Mutations in a minibinder against a BFN domain-containing protein

The target is a BFN domain-containing protein from Bacteria candidate phyla.

Target sequence: MLEVFVNAVIEDQQWHTYVVLLKEKFGERTLPIWIGESEAMAIALTLEGVSPKRPLTHDLLKSVLDAFQAKVSKIGIVDLKDETYYAKIFVEVDSKVYAIDARPSDSIALALRTRSTIWVQDRIMNQNGIVLQGDKTIDELKRRLRNTKPESFGEVDFGK

Starting minibinder: MEIIIDVEKDENGLSTIDVEADGIMTEEDIDRAGDILEKRLPRIQARPAKILLKEYLRELNRQ

Co-folded model of the target and the binder:
């Protein structure tokens, strides 16, 4: 598997749909994945360093894992079937590792909260990744790529 | 104003998208570029890549 990081979350304003961009840590490839609005919000909050007044679903999930002394060691995007990506959350409890089936969006949101590494199967990146190049690289622009702002989700009360 | 998009695909399905843009682009120019890219990509990549390209071009405009 290849290590990646969350480069950005982008909104398609026409359809209120969201894409998370997983960029190769040691390479130029990017894997764009469709995600839901609530998961996009969870990811965007962490990318922007915004803490809501009340725990969101992924904050609650982290708290439940913490309460049972379960450590997220990594997450992986491990399969693509019928245009659907499948993820695994790898959780360590008492020196045993459990692979939990999850959506990529939830896995990524949890990984950001637990500061866990994110991985993609080589064949998935090879077959479904893209390289976008130009006079400026995505890296040179990534601070300027529009992330979906937490305020755009409207239904969640954000602390200053 | 000119936007040049070149797409190359390897045997595994990886798409390399080379973009050149000269001058200030309108939203119509950006939409057209996104539609062109979408037609050149496999279905699973097409719409996410279109969204990425359009935001890339908007960011280039802001420079």
């Amino acid at each position: 598997m290849l290590e990646v990081f969350v480069n950005a979350v982008i909104e398609d304003q026409q359809w209120h749909t969201y894409v998370v961009l997983l960029k190769e840590k040691f390479g130029e490839r990017t894997l764009p994945i469709w995600i839901g609005e609530s998961e996009a919000m969870a990811i965007a909050l962490t990318l922007e360093g915004v803490s809501p007044k009340r725990p969101l679903t992924h904050d609650l999930l982290k708290s439940v894992l913490d309460a049972f002394q379960a450590k997220v060691s990594k997450i992986g995007i491990v399969d693509l079937k019928d245009e659907t990506y499948y993820a695994k959350i790898f959780v360590e409890v008492d020196s045993k590792v459990y692979a939990i089936d999850a959506r990529p969006s939830d896995s990524i949101a949890l990984a950001l909260r637990t500061r866990s590494t994110i991985w993609v199967q080589d064949r998935i990146m090879n077959q479904n990744g893209i390289v976008l190049q130009g006079d400026k690289t995505i890296d040179e622009l990534k601070r300027r790529l529009r992330n979906t702002k937490p305020e755009s989700f409207g239904e969640v009360d954000f602390g200053k | 104003m000119e936007i040049i998009i070149d797409v190359e695909k390897d045997e595994n399905g990886l798409s390399t998208i080379d973009v050149e843009a000269d001058g200030i682009m309108t939203e119509e120019d950006i939409d057209r570029a996104g539609d062109i890219l979408e037609k050149r990509l496999p279905r699973i990549q097409a719409r996410p890549a279109k969204i990425l390209l359009k935001e890339y071009l908007r960011e280039l405009n802001r420079q």

Every structure and change in binding described here is a prediction, with no measurement behind it.

The first mutant, G13->L/P48->M, scores far below the starting design, which serves as the reference until a mutant surpasses it. Binder G13 only grazes target N126, Q127 and G129, while P48, in the binder's second helix, rests against target V19, P32 and W34. Both mutations add bulk and may crowd the interface, but the mutant cannot be placed reliably, so its contacts are unknown.

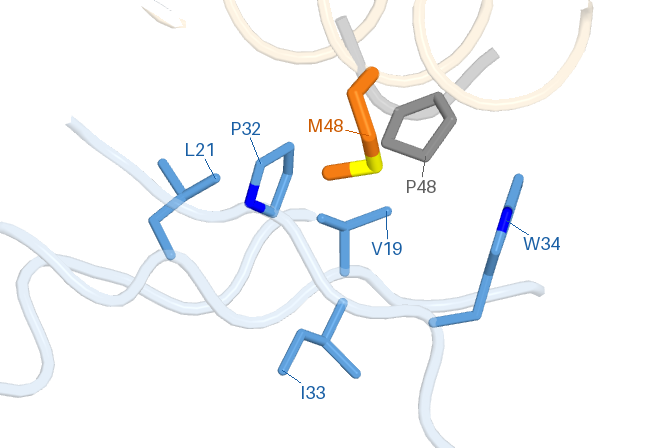
P48->M overlaid on the reference pose near target V19, P32 and W34, with the old side chain gray, the new one orange and target residues blue. Only one of the repeated predictions is pictured each time, with dashes for its possible hydrogen bonds; the text goes by what most predictions agree on, which may be fewer bonds.

I17->V/Q45->N/L52->K/E55->N brings a large predicted loss. In the reference, binder I17 and L52 both cover target I130 and L132, with L52 also reaching target L21. Binder Q45 hydrogen-bonds to the backbone of target Q127, and binder E55 meets target I10. Lysine among nonpolar residues is a plausible liability, although three side chains shorten at the same time.

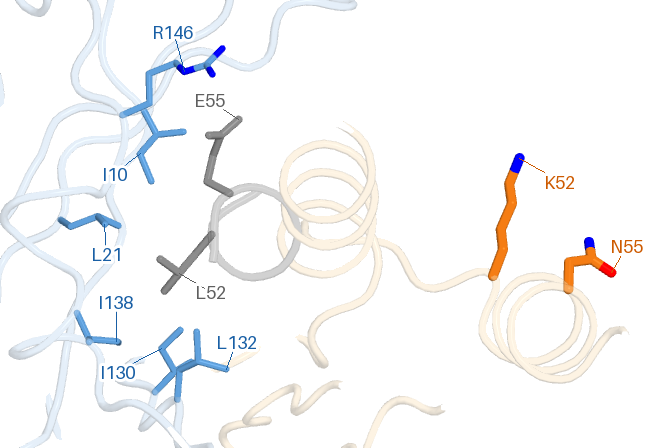
L52->K/E55->N overlaid on the reference pose near target I10, L21, I130 and L132.

S15->A/L52->I is favored by the calculation and becomes the reference. A15, in the binder's second strand, keeps the backbone hydrogen bonds to target G129 and V131, which need no serine hydroxyl. Binder I52 retains target L21 but trades I130 and L132 for P32, and binder I17 also loses target I130. These contacts do not readily explain the gain.

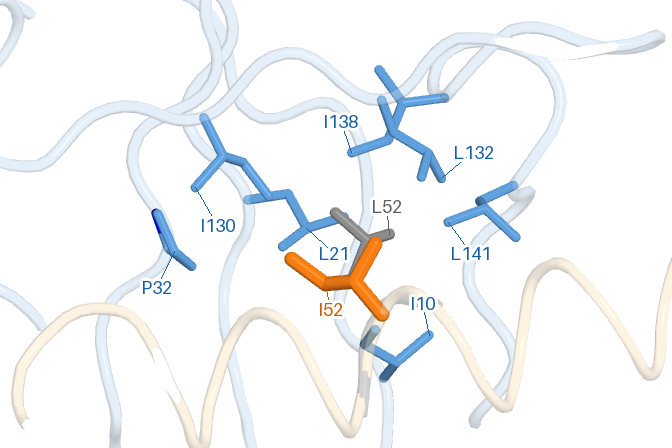
L52->I among target L21, P32, I130 and L132.

With A15->M/P48->Y, predicted binding is much weaker. Binder A15 holds the target through its backbone, which a longer side chain does nothing obvious to help. Tyrosine may be too large where the binder's compact P48 meets target P32 and W34, but no dependable model of the complex is available to confirm this.

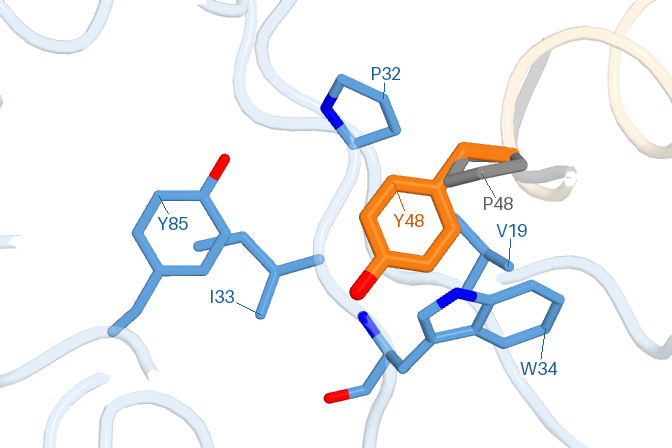
P48->Y overlaid on the reference pose near target V19, P32 and W34.

I17->D/P48->L is far inferior by the score. Binder I17 pairs its backbone with target V131 and Q133 and lays its side chain on target L132. Aspartate, charged and a poor strand former, suits neither role. Its effect cannot be separated from that of the leucine, and the mutant's position on the target is uncertain.

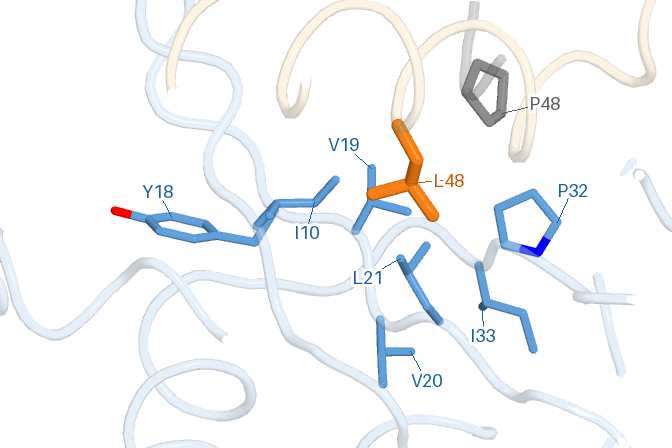
P48->L overlaid on the reference pose near target V19, L21 and P32.

The calculation strongly disfavors N12->M/T16->D/R47->Q. In the reference, binder N12 touches target N126, and binder T16 makes only marginal contact. Binder R47 forms a salt bridge with target D12 and lies against target W15 and W34. Neutral glutamine cannot keep that salt bridge, which may account for part of the loss.

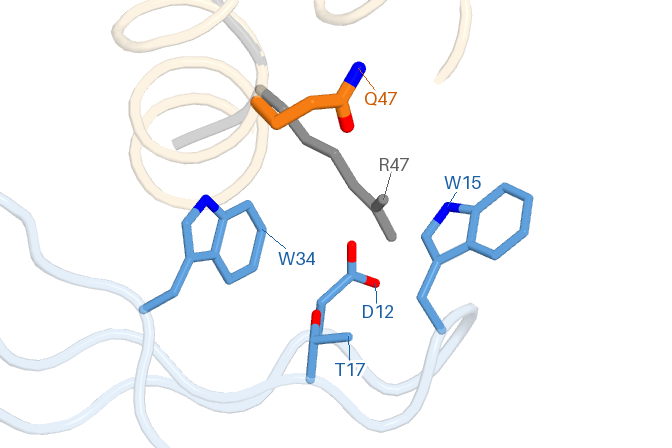
R47->Q beside target D12, W15 and W34.

A15->I/P48->I/I52->L/E55->R scores far below the reference. It enlarges binder residue 15, reverses a charge beside target I10, and reshapes two binder side chains that meet target P32. Leucine is the starting residue at 52, so a misfit elsewhere seems likelier, but no trustworthy arrangement emerges to locate it.

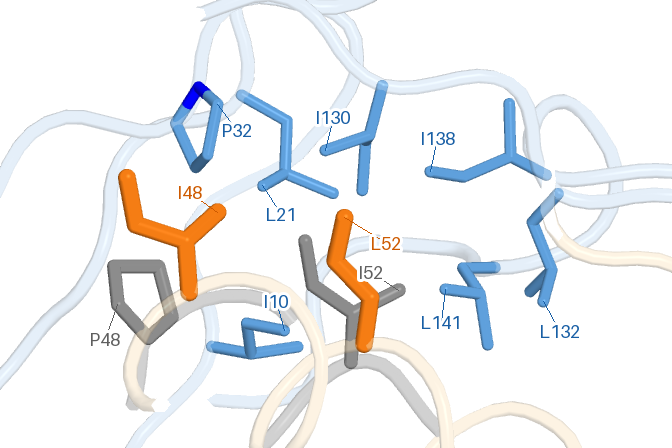
P48->I/I52->L overlaid on the reference pose near target L21, P32 and I130.

A large predicted loss follows L14->H/Q63->R. Binder L14 nestles among target R29, G129, I130 and V131 and makes a backbone hydrogen bond to target N126, whereas the binder's terminal Q63 has no lasting contact. The more probable cause is therefore histidine, whose flat, polar ring is a poor substitute for leucine.

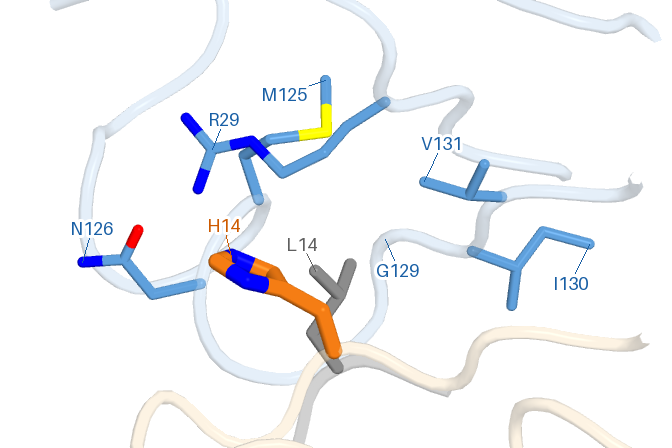
L14->H among target R29, N126, G129, I130 and V131.

V19->L/I51->Q/Y56->W is strongly disfavored. Binder V19 pairs its backbone with target Q133, binder I51 sits against target I10, D12 and W34, and binder Y56 covers target L132. Glutamine brings polarity to a largely hydrophobic patch, and tryptophan demands more room. Either could contribute, and the calculation settles on no clear complex.

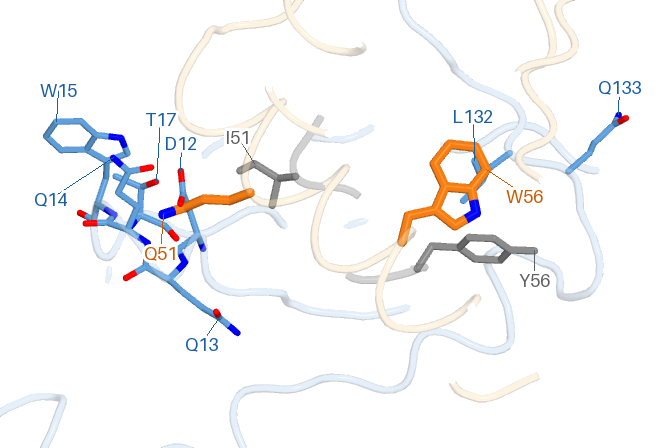
I51->Q/Y56->W overlaid on the reference pose near target D12, W15, L132 and Q133.

Predicted binding is far weaker for A15->E/I51->E/I52->F. Glutamate at binder position 51 would face the like charge of target D12 as well as the nonpolar I10 and W34. Phenylalanine may also overfill the space that binder I52 occupies by target L21 and P32. Both explanations are inferred from the reference, since the mutant has no reliable placement.

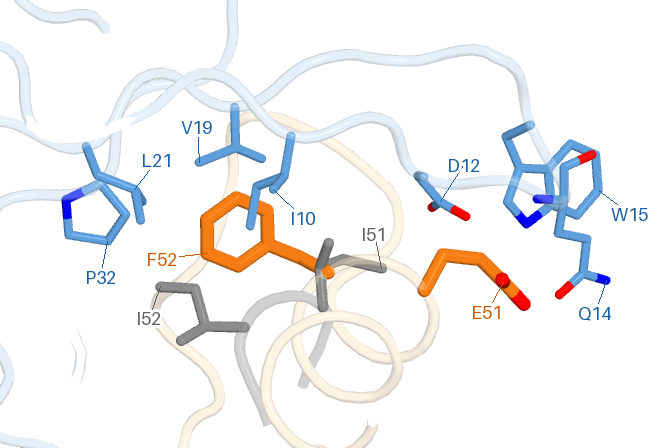
I51->E/I52->F overlaid on the reference pose near target I10, D12, L21 and P32.

The single mutation Q45->F produces a large predicted loss. The amide of binder Q45 hydrogen-bonds to the backbone of target Q127 and G129 while lying against N128 between them. A phenyl ring cannot make those bonds and takes more space, which suggests that this exposed stretch of target backbone prefers a polar partner.

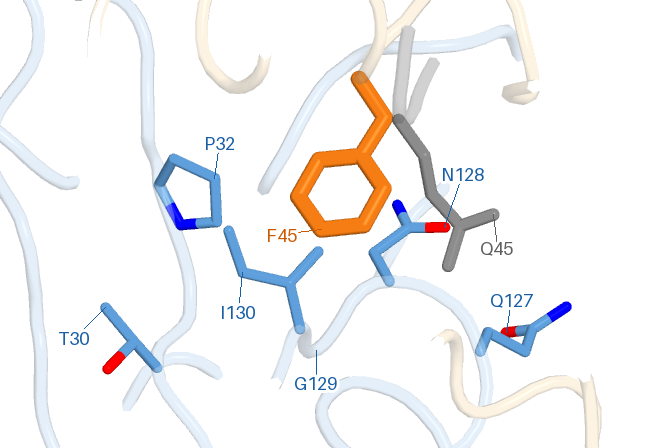
Q45->F beside target Q127, N128 and G129.

D18->T/A21->V scores above the reference and is carried forward. Binder residue 18 only brushes target Q133 before and after, and binder residue 21 stays clear of the target, so contacts offer no explanation. Both new residues are beta-branched and may stabilize the second strand, which pairs with the target.

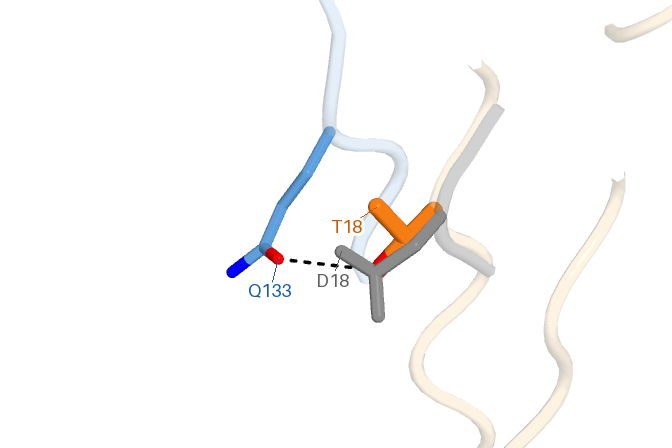
D18->T beside target Q133, with the earlier binder overlaid on the new pose.

L53->F gives a predicted gain and joins the reference. Binder L53 has no persistent contact, whereas the longer phenylalanine reaches target L132, plausibly extending the hydrophobic interface. Elsewhere, binder I17 and A49 gain contact with target I130 and binder I52 with target I10, while binder T16 loses target Q133.

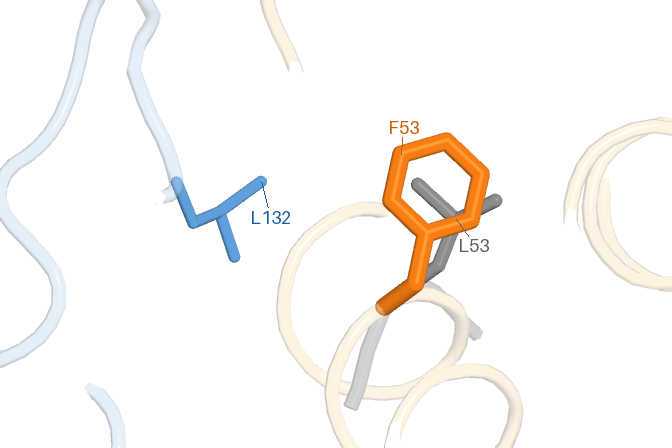
L53->F beside target L132.

T18->D/Q45->G/P48->I/I52->L is much inferior by the score. In the current reference, binder T18 hydrogen-bonds to target Q133, and binder P48 and I52 share target V19. The mutant alters all three, and glycine removes the side chain with which binder Q45 holds the target backbone. With no credible pose, the loss cannot be apportioned.

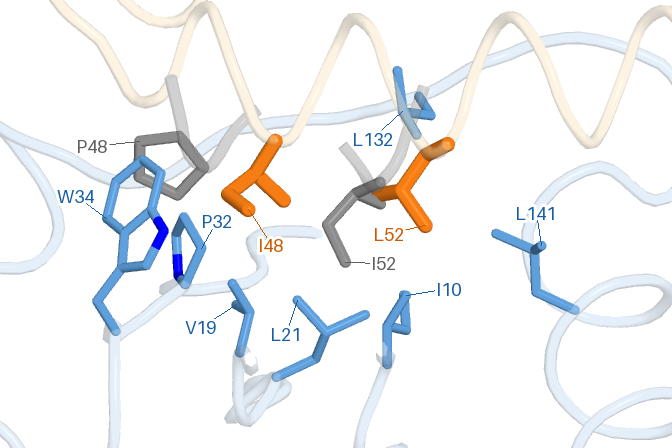
P48->I/I52->L among target I10, V19, L21, P32 and W34.

P48->I on its own scores far below the reference. Binder P48 fits against target V19, P32 and W34, and the mutant's docking is unresolved. Isoleucine is suitably hydrophobic for that surface, so the difficulty may lie in fitting its branched shape alongside the present binder neighbors.

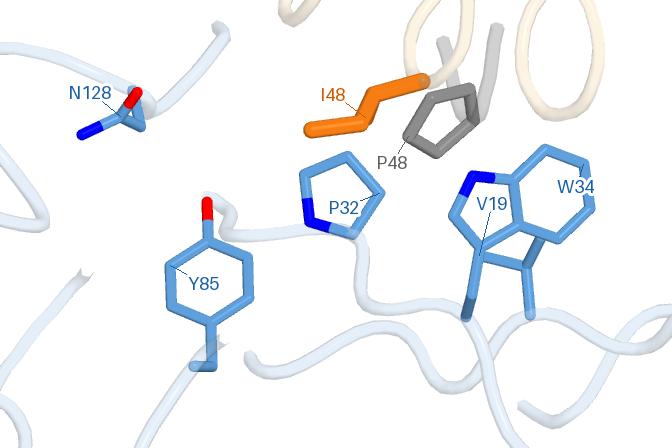
P48->I overlaid on the reference pose near target V19, P32 and W34.

I44->F/P48->I/L60->R is heavily disfavored by the calculation. In the reference, binder I44 contacts target L80 and E83, and binder L60 contacts target D135 and K136. P48->I alone could account for the loss, so the result shows only that these two companions do not compensate for it.

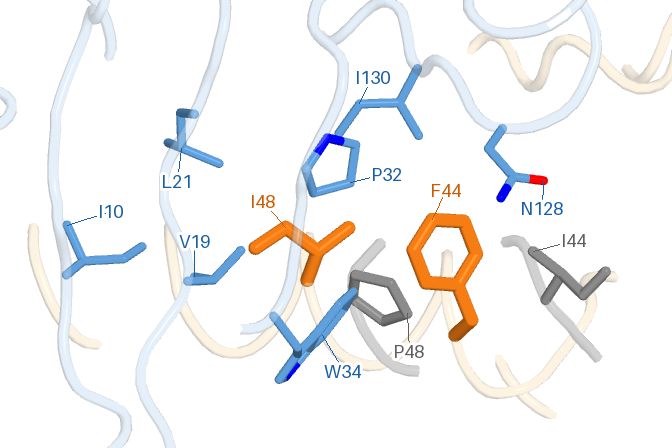
I44->F/P48->I near target V19, P32, W34 and N128.

E38->A/I44->R/P48->I/I52->M is superior by the score and becomes the reference. The binder shifts on the target. Its residue 44 leaves target L80 and E83 and, as arginine, hydrogen-bonds to target N128. Binder I48 keeps the proline's partners and adds target I33. Binder M52 retains target L21 and exchanges I10 and V19 for T30, P32, I130 and L132. Binder residue 38 remains outside the interface.

The shift also engages the binder's first strand, where E2 and I4 meet target I138 and E2 forms a salt bridge with target K142. In return, binder Q45 gives up its contacts with target N128 and G129, and binder A49 leaves target I130. Flexible methionine and the new arginine bond may allow a pose with room for I48, though no single mutation can be credited. A mutation that is costly alone can thus belong to a favored combination.

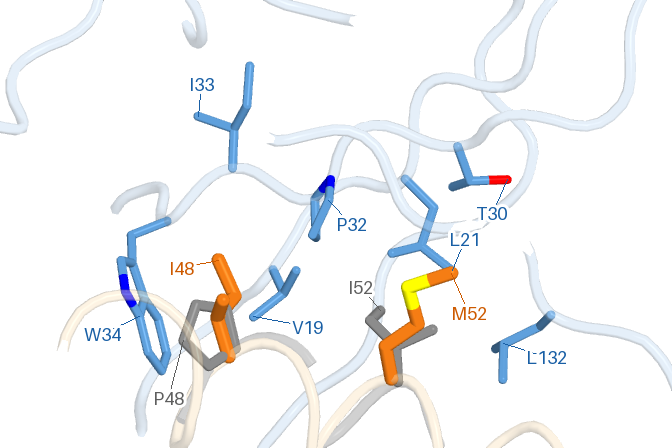
P48->I/I52->M among target L21, T30, P32, I33 and W34, with the earlier binder overlaid on the new pose.

With K9->R/E20->A/L37->V, predicted binding is stronger, and all three mutations are kept. Binder residues 9 and 37 have no regular contact before or after. Binder A20 loses the glutamate's contact with target D135 but keeps T137, I138 and L141, so it may relieve repulsion between acids while better suiting a mostly nonpolar patch. Binder Q45 gains a hydrogen bond to the backbone of target N128, and binder Y56 now touches target G134.

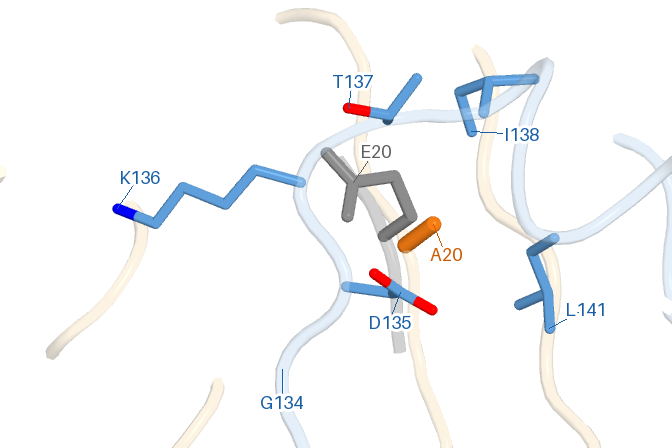
E20->A beside target D135, T137, I138 and L141.

This last mutant is the best design overall, scoring far above the start with a confidently predicted interface. It carries K9->R/S15->A/D18->T/E20->A/A21->V/L37->V/E38->A/I44->R/P48->I/L52->M/L53->F.

Final sequence: MEIIIDVERDENGLATITVAVDGIMTEEDIDRAGDIVAKRLPRRQARIAKIMFKEYLRELNRQ

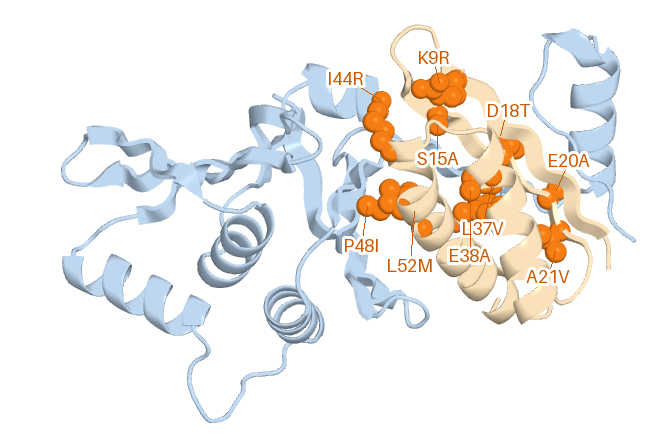
The final complex, with the target pale blue, the binder pale orange and side chains that differ from the start as orange spheres.

The predictions favor a binder whose second strand pairs its backbone, at positions 14, 15, 17 and 19, with target N126, G129, V131 and Q133. That strand does best with aliphatic side chains at 14 and 17, small ones at 15 and 20, and beta-branched ones at 18 and 21. Beside it, an acid at binder position 2 and a hydrophobic residue at 4 meet target K142 and I138.

On the binder's second helix, the predictions favor nonaromatic, nonpolar residues at 48, 51 and 52 over the surface formed by target I10, V19, L21, P32 and W34. The best design also has phenylalanine at 53, tyrosine at 56, arginine at 47, and hydrogen-bonding side chains at 44 and 45 facing target N128. The clearest things to avoid are phenylalanine at 45 and isoleucine at 48 introduced alone; the latter is favored only together with A38, R44 and M52. Charged or polar residues at binder positions 14, 17, 51 and 52 also appear unfavorable, though that evidence comes only from combined mutations.